Student: A phenylalanine on one of the target's strands stands out at this site, with acidic residues close by. The target is a dinitrogenase iron-molybdenum cofactor biosynthesis protein from Methanobacterium, possibly just one domain.

Target sequence: MTLRVAVASSDGKFVNQHFGKATKFLIFDIEAEGKFEFVEVRNTAPSCVSYQQHDEEELIDTVDLLKDSRVVVVSQIGPGASQRVIDANMIPLMYPGFIEEALNEISLNLDKFE

Starting nanobody: QVQLQESGGGLVQPGGSLRLSCAASGFSDDMDIIGWFRQAPGKEREFVAASLTIDNFPNYADSVKGRFTISTDNAKNTVYLQMNSLNSGDTAVYYCAAGGFDKTVRLNVDDMDYWGQGTQVTVSS

A model of the two together, with the target as the first chain:
Amino acid sequence: MTLRVAVASSDGKFVNQHFGKATKFLIFDIEAEGKFEFVEVRNTAPSCVSYQQHDEEELIDTVDLLKDSRVVVVSQIGPGASQRVIDANMIPLMYPGFIEEALNEISLNLDKFE
Amino acid sequence: QVQLQESGGGLVQPGGSLRLSCAASGFSDDMDIIGWFRQAPGKEREFVAASLTIDNFPNYADSVKGRFTISTDNAKNTVYLQMNSLNSGDTAVYYCAAGGFDKTVRLNVDDMDYWGQGTQVTVSS
């Protein structure tokens, strides 16, 4: 049983990014009882022409970037973004604090994130 | 500039153990994932193990899970690969590699920005 989780973090230590402002997401695969594995880093900004763009169309859509994940962990998320995440069959989780604690909490409660 | 220097390779008997070290210098915000890749004769370079440089969140190739352990020093400038229960399939040149957070970084050869020179591990029959 492996649950894929995306974590908004700028430093690899804290869940410290708002969903709407985050450019880096760490991807983890979580198993029960505090077992989790780092998979990769995803970035919304760098491969597109975002420096020259004001419209949403030319940025990597964060939901599309993360849609293989079941849970998206952020420090904050607004109701509109929350609904977009939910509509993409993902669970938004606000958990400001240490990444390891968030992952442990998810791993101990996997049935709640199905 | 980031520089990676491997050490600890050598000849080992099947079932034996070896520990590789990778000294990293020139640390910057661009070096956030560090790990190990290997290349056997006649094969493509493949992923072995990696972790985040800040926290030790390891990932392992299926072929080495349970036998290899990646770890980092308190100094955060050295990454280790402890290799146990070695077999002939582990014979390869082992490379330390790193990738930064300024792009999507998957655990594959194409996404690594920095490479060491390699160290040979030979498991003799």

Tutor: That is the target's Phe38, numbering sequentially along each chain rather than by an antibody scheme. The binder's Ile33, Leu52 and Phe57 start out against it, while CDR3 meets the target's Val39 and Val41 through Asn43. Every structure and binding effect here is computed, not measured.

Student: What happens with D55Y in CDR2, plus D102S, V105I and L107A in CDR3?

Tutor: The predicted loss is large, and no reliable pose emerges. Originally, Asp55 grazes the target's Gly12 and Lys13, Asp102 grazes Asn43, Val105 pairs backbones with Val41, and Leu107 rests on Val39. Added bulk or lost packing could be responsible, but this round cannot separate them.

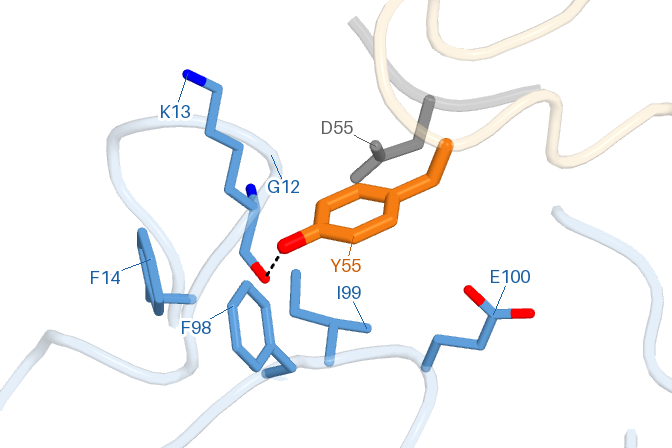
D55Y near the target's Gly12 and Lys13, with the old side chain gray, the new one orange and target residues blue. Only one of the repeated predictions is pictured each time, with dashes for its possible hydrogen bonds; the discussion ignores those that don't recur across predictions.

Student: What about M31S and D32R in CDR1, with D55G and T104D?

Tutor: This design ranks higher and becomes the running best, keeping all four replacements. Ser31 hydrogen-bonds to the backbone of the target's Asp11, where methionine had no lasting contact. Position 32 stays clear of the target, and Gly55 only brushes Gly12. Asp104 keeps threonine's bond to the target's Asn43 backbone but not its packing on Arg42. The binder's Phe101 also settles against the Asp11–Gly12 loop. No single replacement can take the credit.

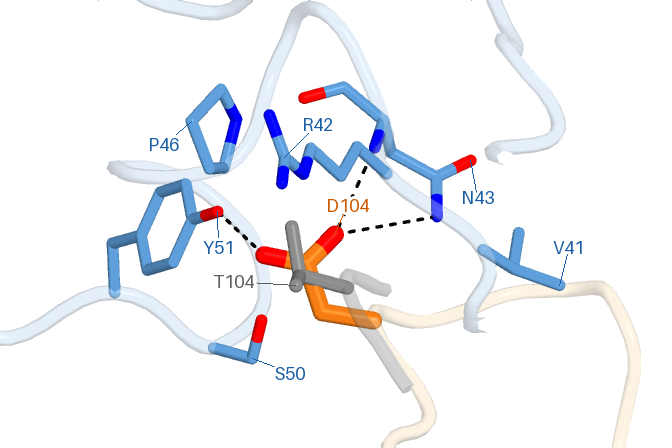
T104D beside the target's Val41, Arg42 and Asn43.

Student: How does N59M in CDR2 fare?

Tutor: It is predicted to destabilize the complex severely, leaving no trustworthy pose. Asn59 lies against the target's Glu37 and hydrogen-bonds to the Phe38 backbone. Methionine lacks that amide, which suggests the bond is an important anchor.

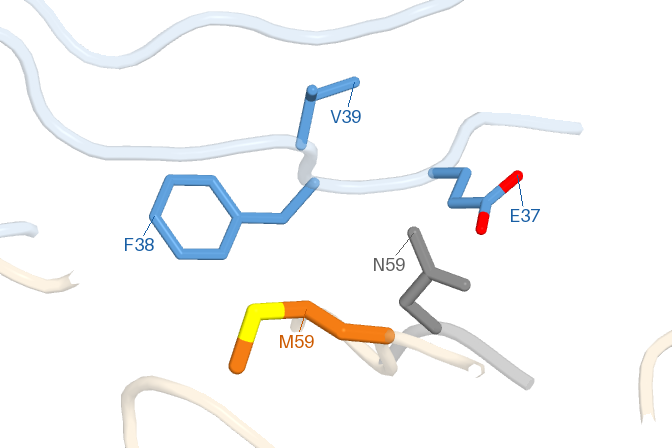
N59M with the target's Glu37, Phe38 and Val39.

Student: And F57V, P58T, F101L and V105I together?

Tutor: They rank lower. Phe57 sits among the target's Phe28, Phe36, Ile99, Glu100 and Leu103, whereas valine touches Phe28, Phe36 and Phe38 and misses the helix. Leu101 gives up the target's Gly12, Leu26 and Val41. Thr58 remains peripheral, and Ile105 retains the backbone pairing. Thinner packing is a plausible cause, though the replacements are confounded.

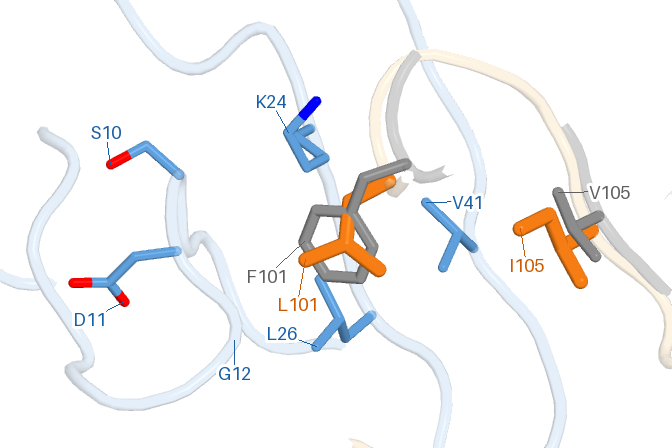
F101L and V105I with the target's Asp11, Gly12, Lys24, Leu26 and Val41.

Student: What does L52W do in CDR2?

Tutor: It ranks far lower, without a dependable pose. Leu52 lies against the target's Phe38, and the much larger indole probably has no room there.

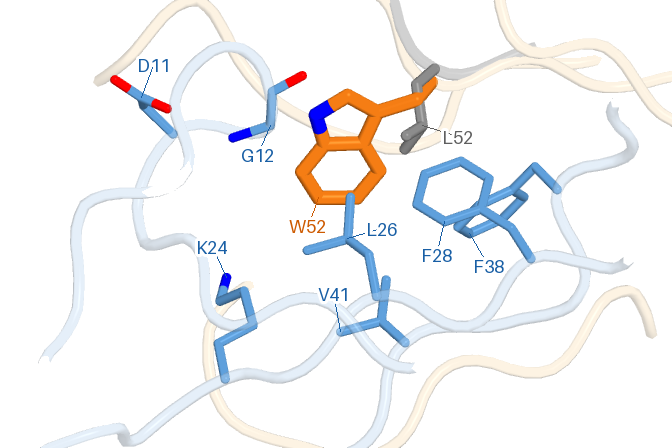
L52W among the target's Leu26, Phe28 and Phe38.

Student: What comes of D104P in CDR3?

Tutor: The ranking is essentially unchanged, so Asp104 stays. Proline trades the hydrogen bond to the target's Asn43 backbone for packing on that residue, and the binder's Lys103 loses its own bond to Asn43. Those bonds may be dispensable, or the packing may compensate.

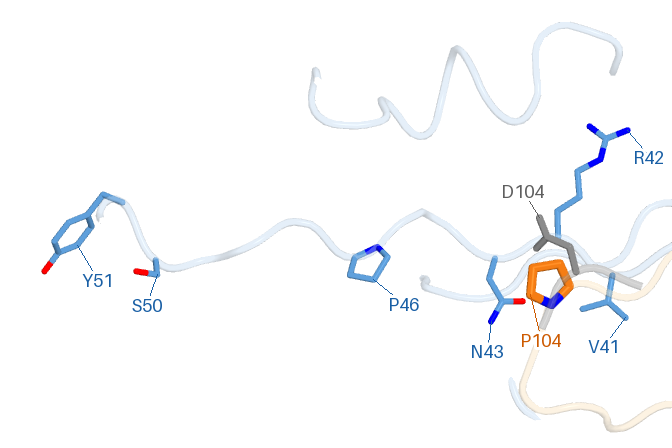
D104P near the target's Arg42 and Asn43.

Student: And I54H in CDR2?

Tutor: Predicted binding holds level, and Ile54 remains. Either side chain leans on the target's Lys13, so this spot seems to accept a polar ring as readily as an aliphatic branch.

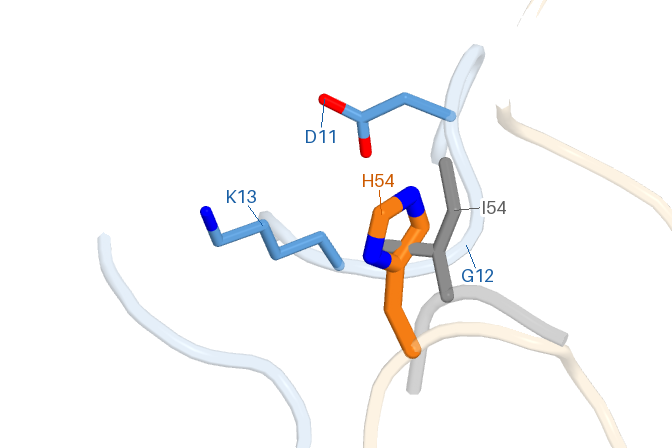
I54H beside the target's Asp11, Gly12 and Lys13.

Student: How about V105T in CDR3?

Tutor: That is a large predicted gain, and it enters the running best. Threonine has valine's shape with a hydroxyl replacing a methyl, and both pair backbones with the target's Val41. Elsewhere, the backbone bond from the binder's Phe101 moves from the target's Lys24 to Asn43, and Ser31 loses its bond to Asp11. The hydroxyl may favor a better loop conformation, but the contacts don't explain so large an effect.

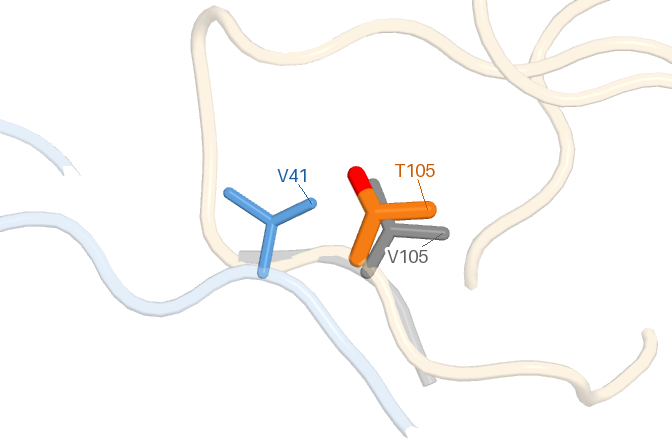
V105T next to the target's Val41.

Student: What follows from F101N in CDR3?

Tutor: It is predicted to weaken binding. Phe101 spreads across the target's Asp11, Gly12, Lys24, Leu26 and Val41, and its backbone bonds to Asn43. Asparagine offers only a hydrogen bond to Lys24. Even with new contacts from the binder's Ser31, polar bonds apparently cannot replace that nonpolar cover.

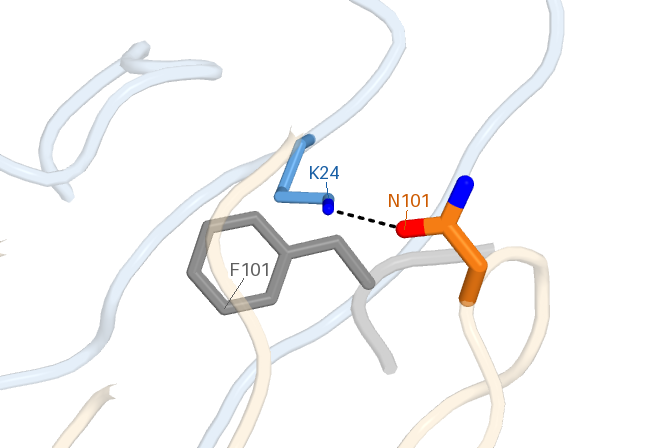
F101N with the target's Lys24, the old binder laid onto the new pose.

Student: Suppose S28T and D29S in CDR1 come with P58T and T105I?

Tutor: The combination ranks lower. The binder's positions 28 and 29 have no persistent target contact before or after, while Thr58 gains a backbone bond to the target's Phe38. Ile105 still pairs with the target's Val41, but the binder's Phe101 bonds to Lys24 again instead of Asn43. Losing Thr105 is a reasonable suspect, given its earlier benefit, though it is not isolated here.

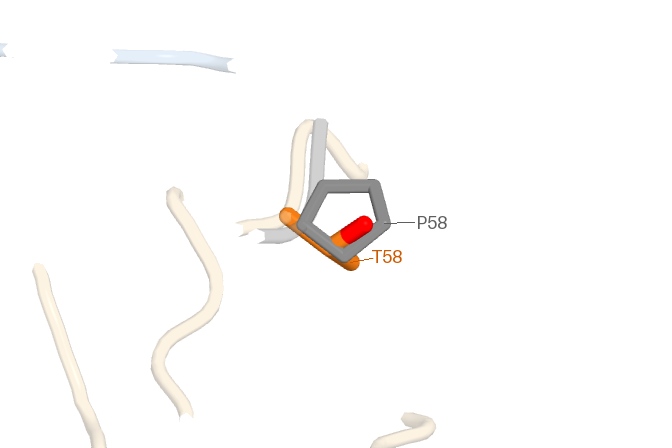
P58T, with no target residue near enough to be drawn.

Student: What is the result of F57W in CDR2?

Tutor: A large predicted loss. Tryptophan keeps phenylalanine's contacts with the target's Phe28, Phe36, Ile99 and Glu100, but drops Leu103. That modest change hardly accounts for the size of the loss; perhaps the bigger ring sits poorly between strands and helix.

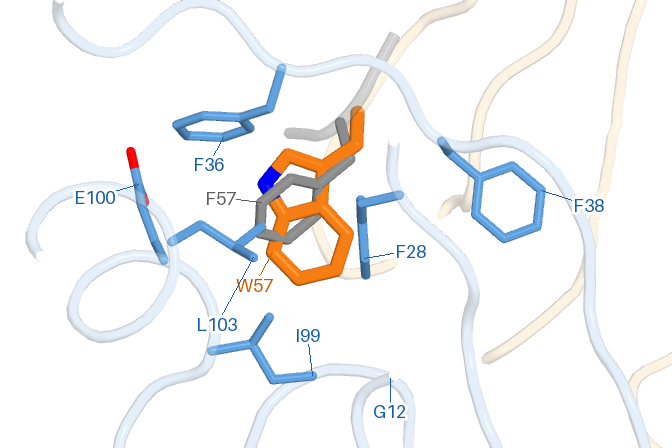
F57W among the target's Phe28, Phe36, Ile99, Glu100 and Leu103.

Student: Where do P58R, F101T, K103E and T105Y lead?

Tutor: They rank far lower and yield no convincing pose. Pro58 only skims the target's Phe36 through Phe38, but Phe101 supplies broad packing, and the backbones of Lys103 and Thr105 bond to the target's Asn43 and Val41. The set removes a ring, reverses a charge and adds bulk, so the blame cannot be assigned.

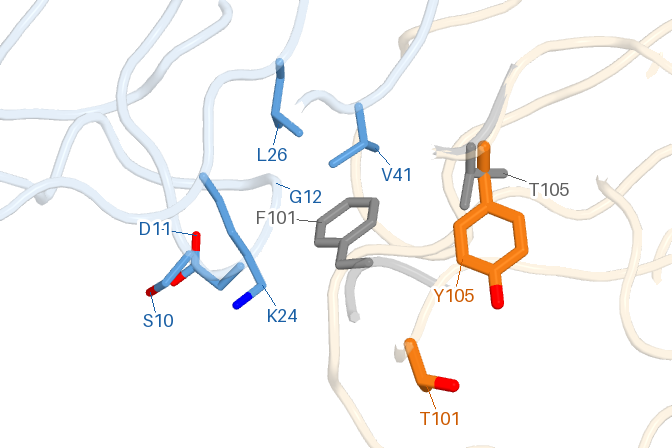
F101T and T105Y near the target's Lys24, Leu26 and Val41, laid onto the earlier design's pose.

Student: What about L52E?

Tutor: Glutamate is predicted to weaken binding sharply, with no credible pose. It would put a charge where leucine meets the target's Phe38, probably at a high cost in lost hydration. Taken with tryptophan, this suggests the position needs both moderate size and nonpolar character.

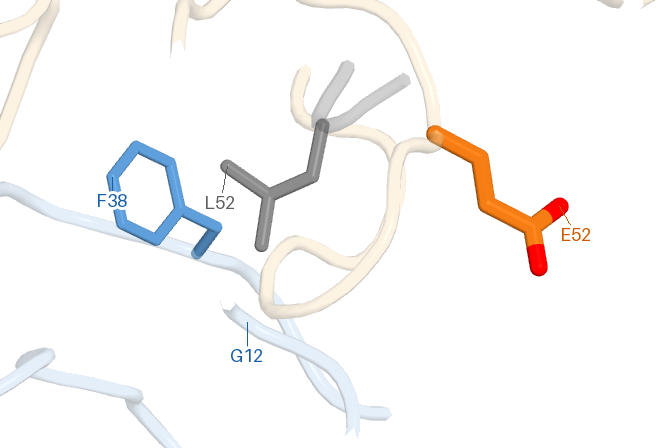
L52E near the target's Gly12 and Phe38, laid onto the earlier design's pose.

Student: And P58T by itself?

Tutor: It is predicted to stabilize the complex and joins the running best. Proline barely reaches the target's strand, while threonine forms a backbone-to-backbone hydrogen bond with Phe38. Proline has no backbone NH and restricts the chain, so replacing it plausibly allows the pairing. The earlier losses involving P58T therefore probably come from its companions.

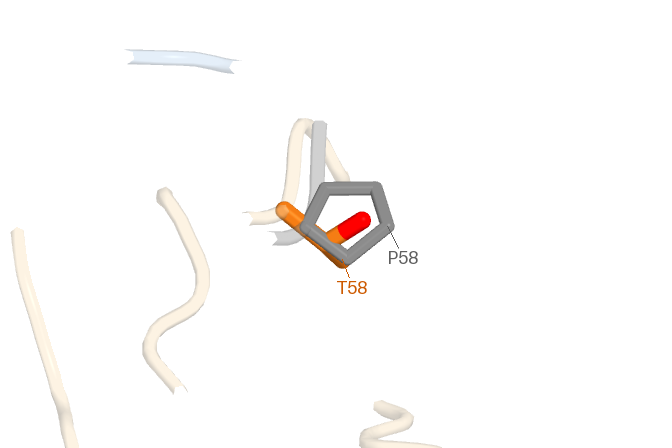
P58T, shown without target residues because none is close enough to draw.

Student: How does F101L do alone?

Tutor: It ranks about the same, and Phe101 is retained. Leucine loses the target's Gly12, Leu26 and Val41 but keeps the packing on Asp11 and Lys24 and the backbone bond to Asn43. A nonpolar side chain seems sufficient here, even without a ring.

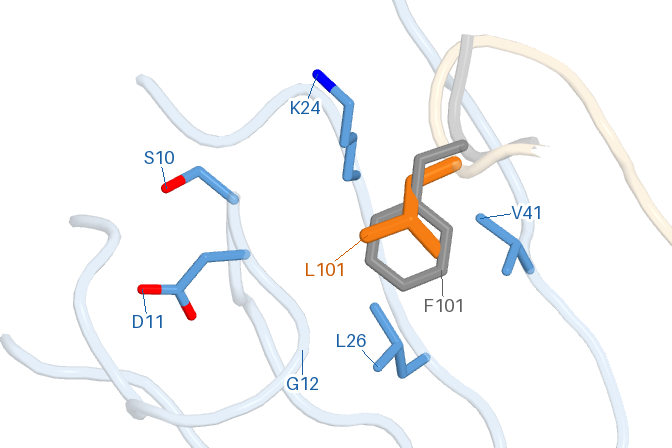
F101L with the target's Asp11, Gly12, Lys24, Leu26 and Val41.

Student: What does R106W in CDR3 bring?

Tutor: A steep predicted loss. Both side chains lie against the target's Glu40, but with tryptophan the binder's Leu107 comes off Phe38. Arginine's positive charge may suit its acidic neighbor even without a modelled salt bridge, or the indole may disturb the loop.

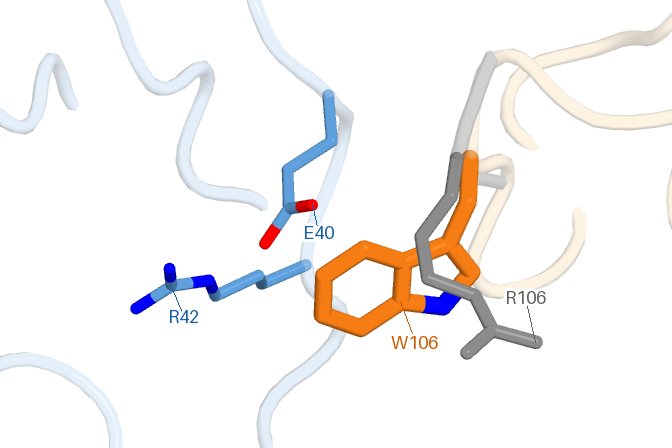
R106W beside the target's Glu40 and Arg42.

Student: And F101Y?

Tutor: Tyrosine ranks lower, so the running best stands. It keeps phenylalanine's contacts, adds packing on the target's Ser10, and hydrogen-bonds to the backbones of Ser9 and Gly12. The contacts alone don't explain the loss. Burying a hydroxyl may cost more than those bonds return, which would fit leucine being tolerated and asparagine being disfavored.

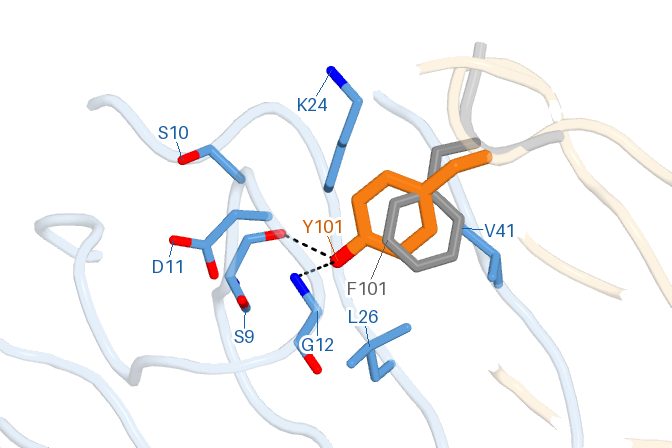
F101Y with the target's Ser9, Ser10, Asp11, Gly12, Lys24, Leu26 and Val41.

Student: Which design comes out on top?

Tutor: The one carrying M31S, D32R, D55G, P58T, T104D and V105T. It ranks far higher than the start and has a confidently modelled interface.

Its sequence: QVQLQESGGGLVQPGGSLRLSCAASGFSDDSRIIGWFRQAPGKEREFVAASLTIGNFTNYADSVKGRFTISTDNAKNTVYLQMNSLNSGDTAVYYCAAGGFDKDTRLNVDDMDYWGQGTQVTVSS

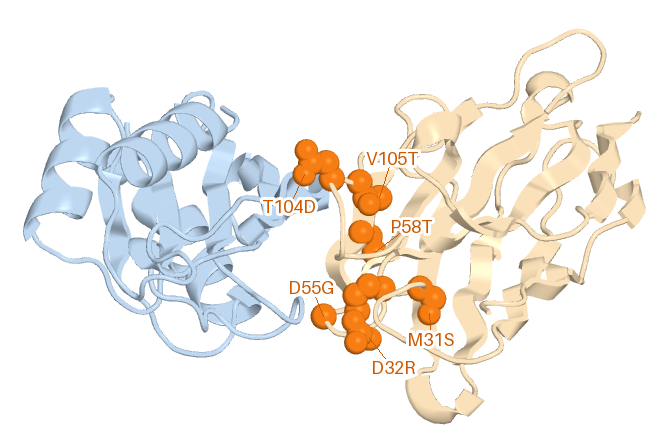
The whole final complex, with the target pale blue, the binder pale orange and side chains that differ from the start as orange spheres.

Student: So what does this target want from a binder?

Tutor: The predictions favor nonpolar packing framed by backbone hydrogen bonds. The binder's Ile33, Leu52 and Leu107 cover the target's Phe38, and Phe57 fits between the target's Phe28, Phe36 and the helix at Ile99. Binder position 101 prefers phenylalanine or leucine over the target's Asp11 and Lys24.

Along the strands, they favor the binder's Thr58 and Asn59 bonding to the target's Phe38 backbone, Thr105 pairing with Val41, and Arg106 beside Glu40. The binder's Lys65 also forms a salt bridge with the target's Glu37, though no round tests it. Binder positions 54 and 104 show some latitude.

They argue against tryptophan at binder positions 52, 57 and 106, glutamate at 52, methionine at 59, and asparagine or tyrosine at 101, even where the replacement adds hydrogen bonds.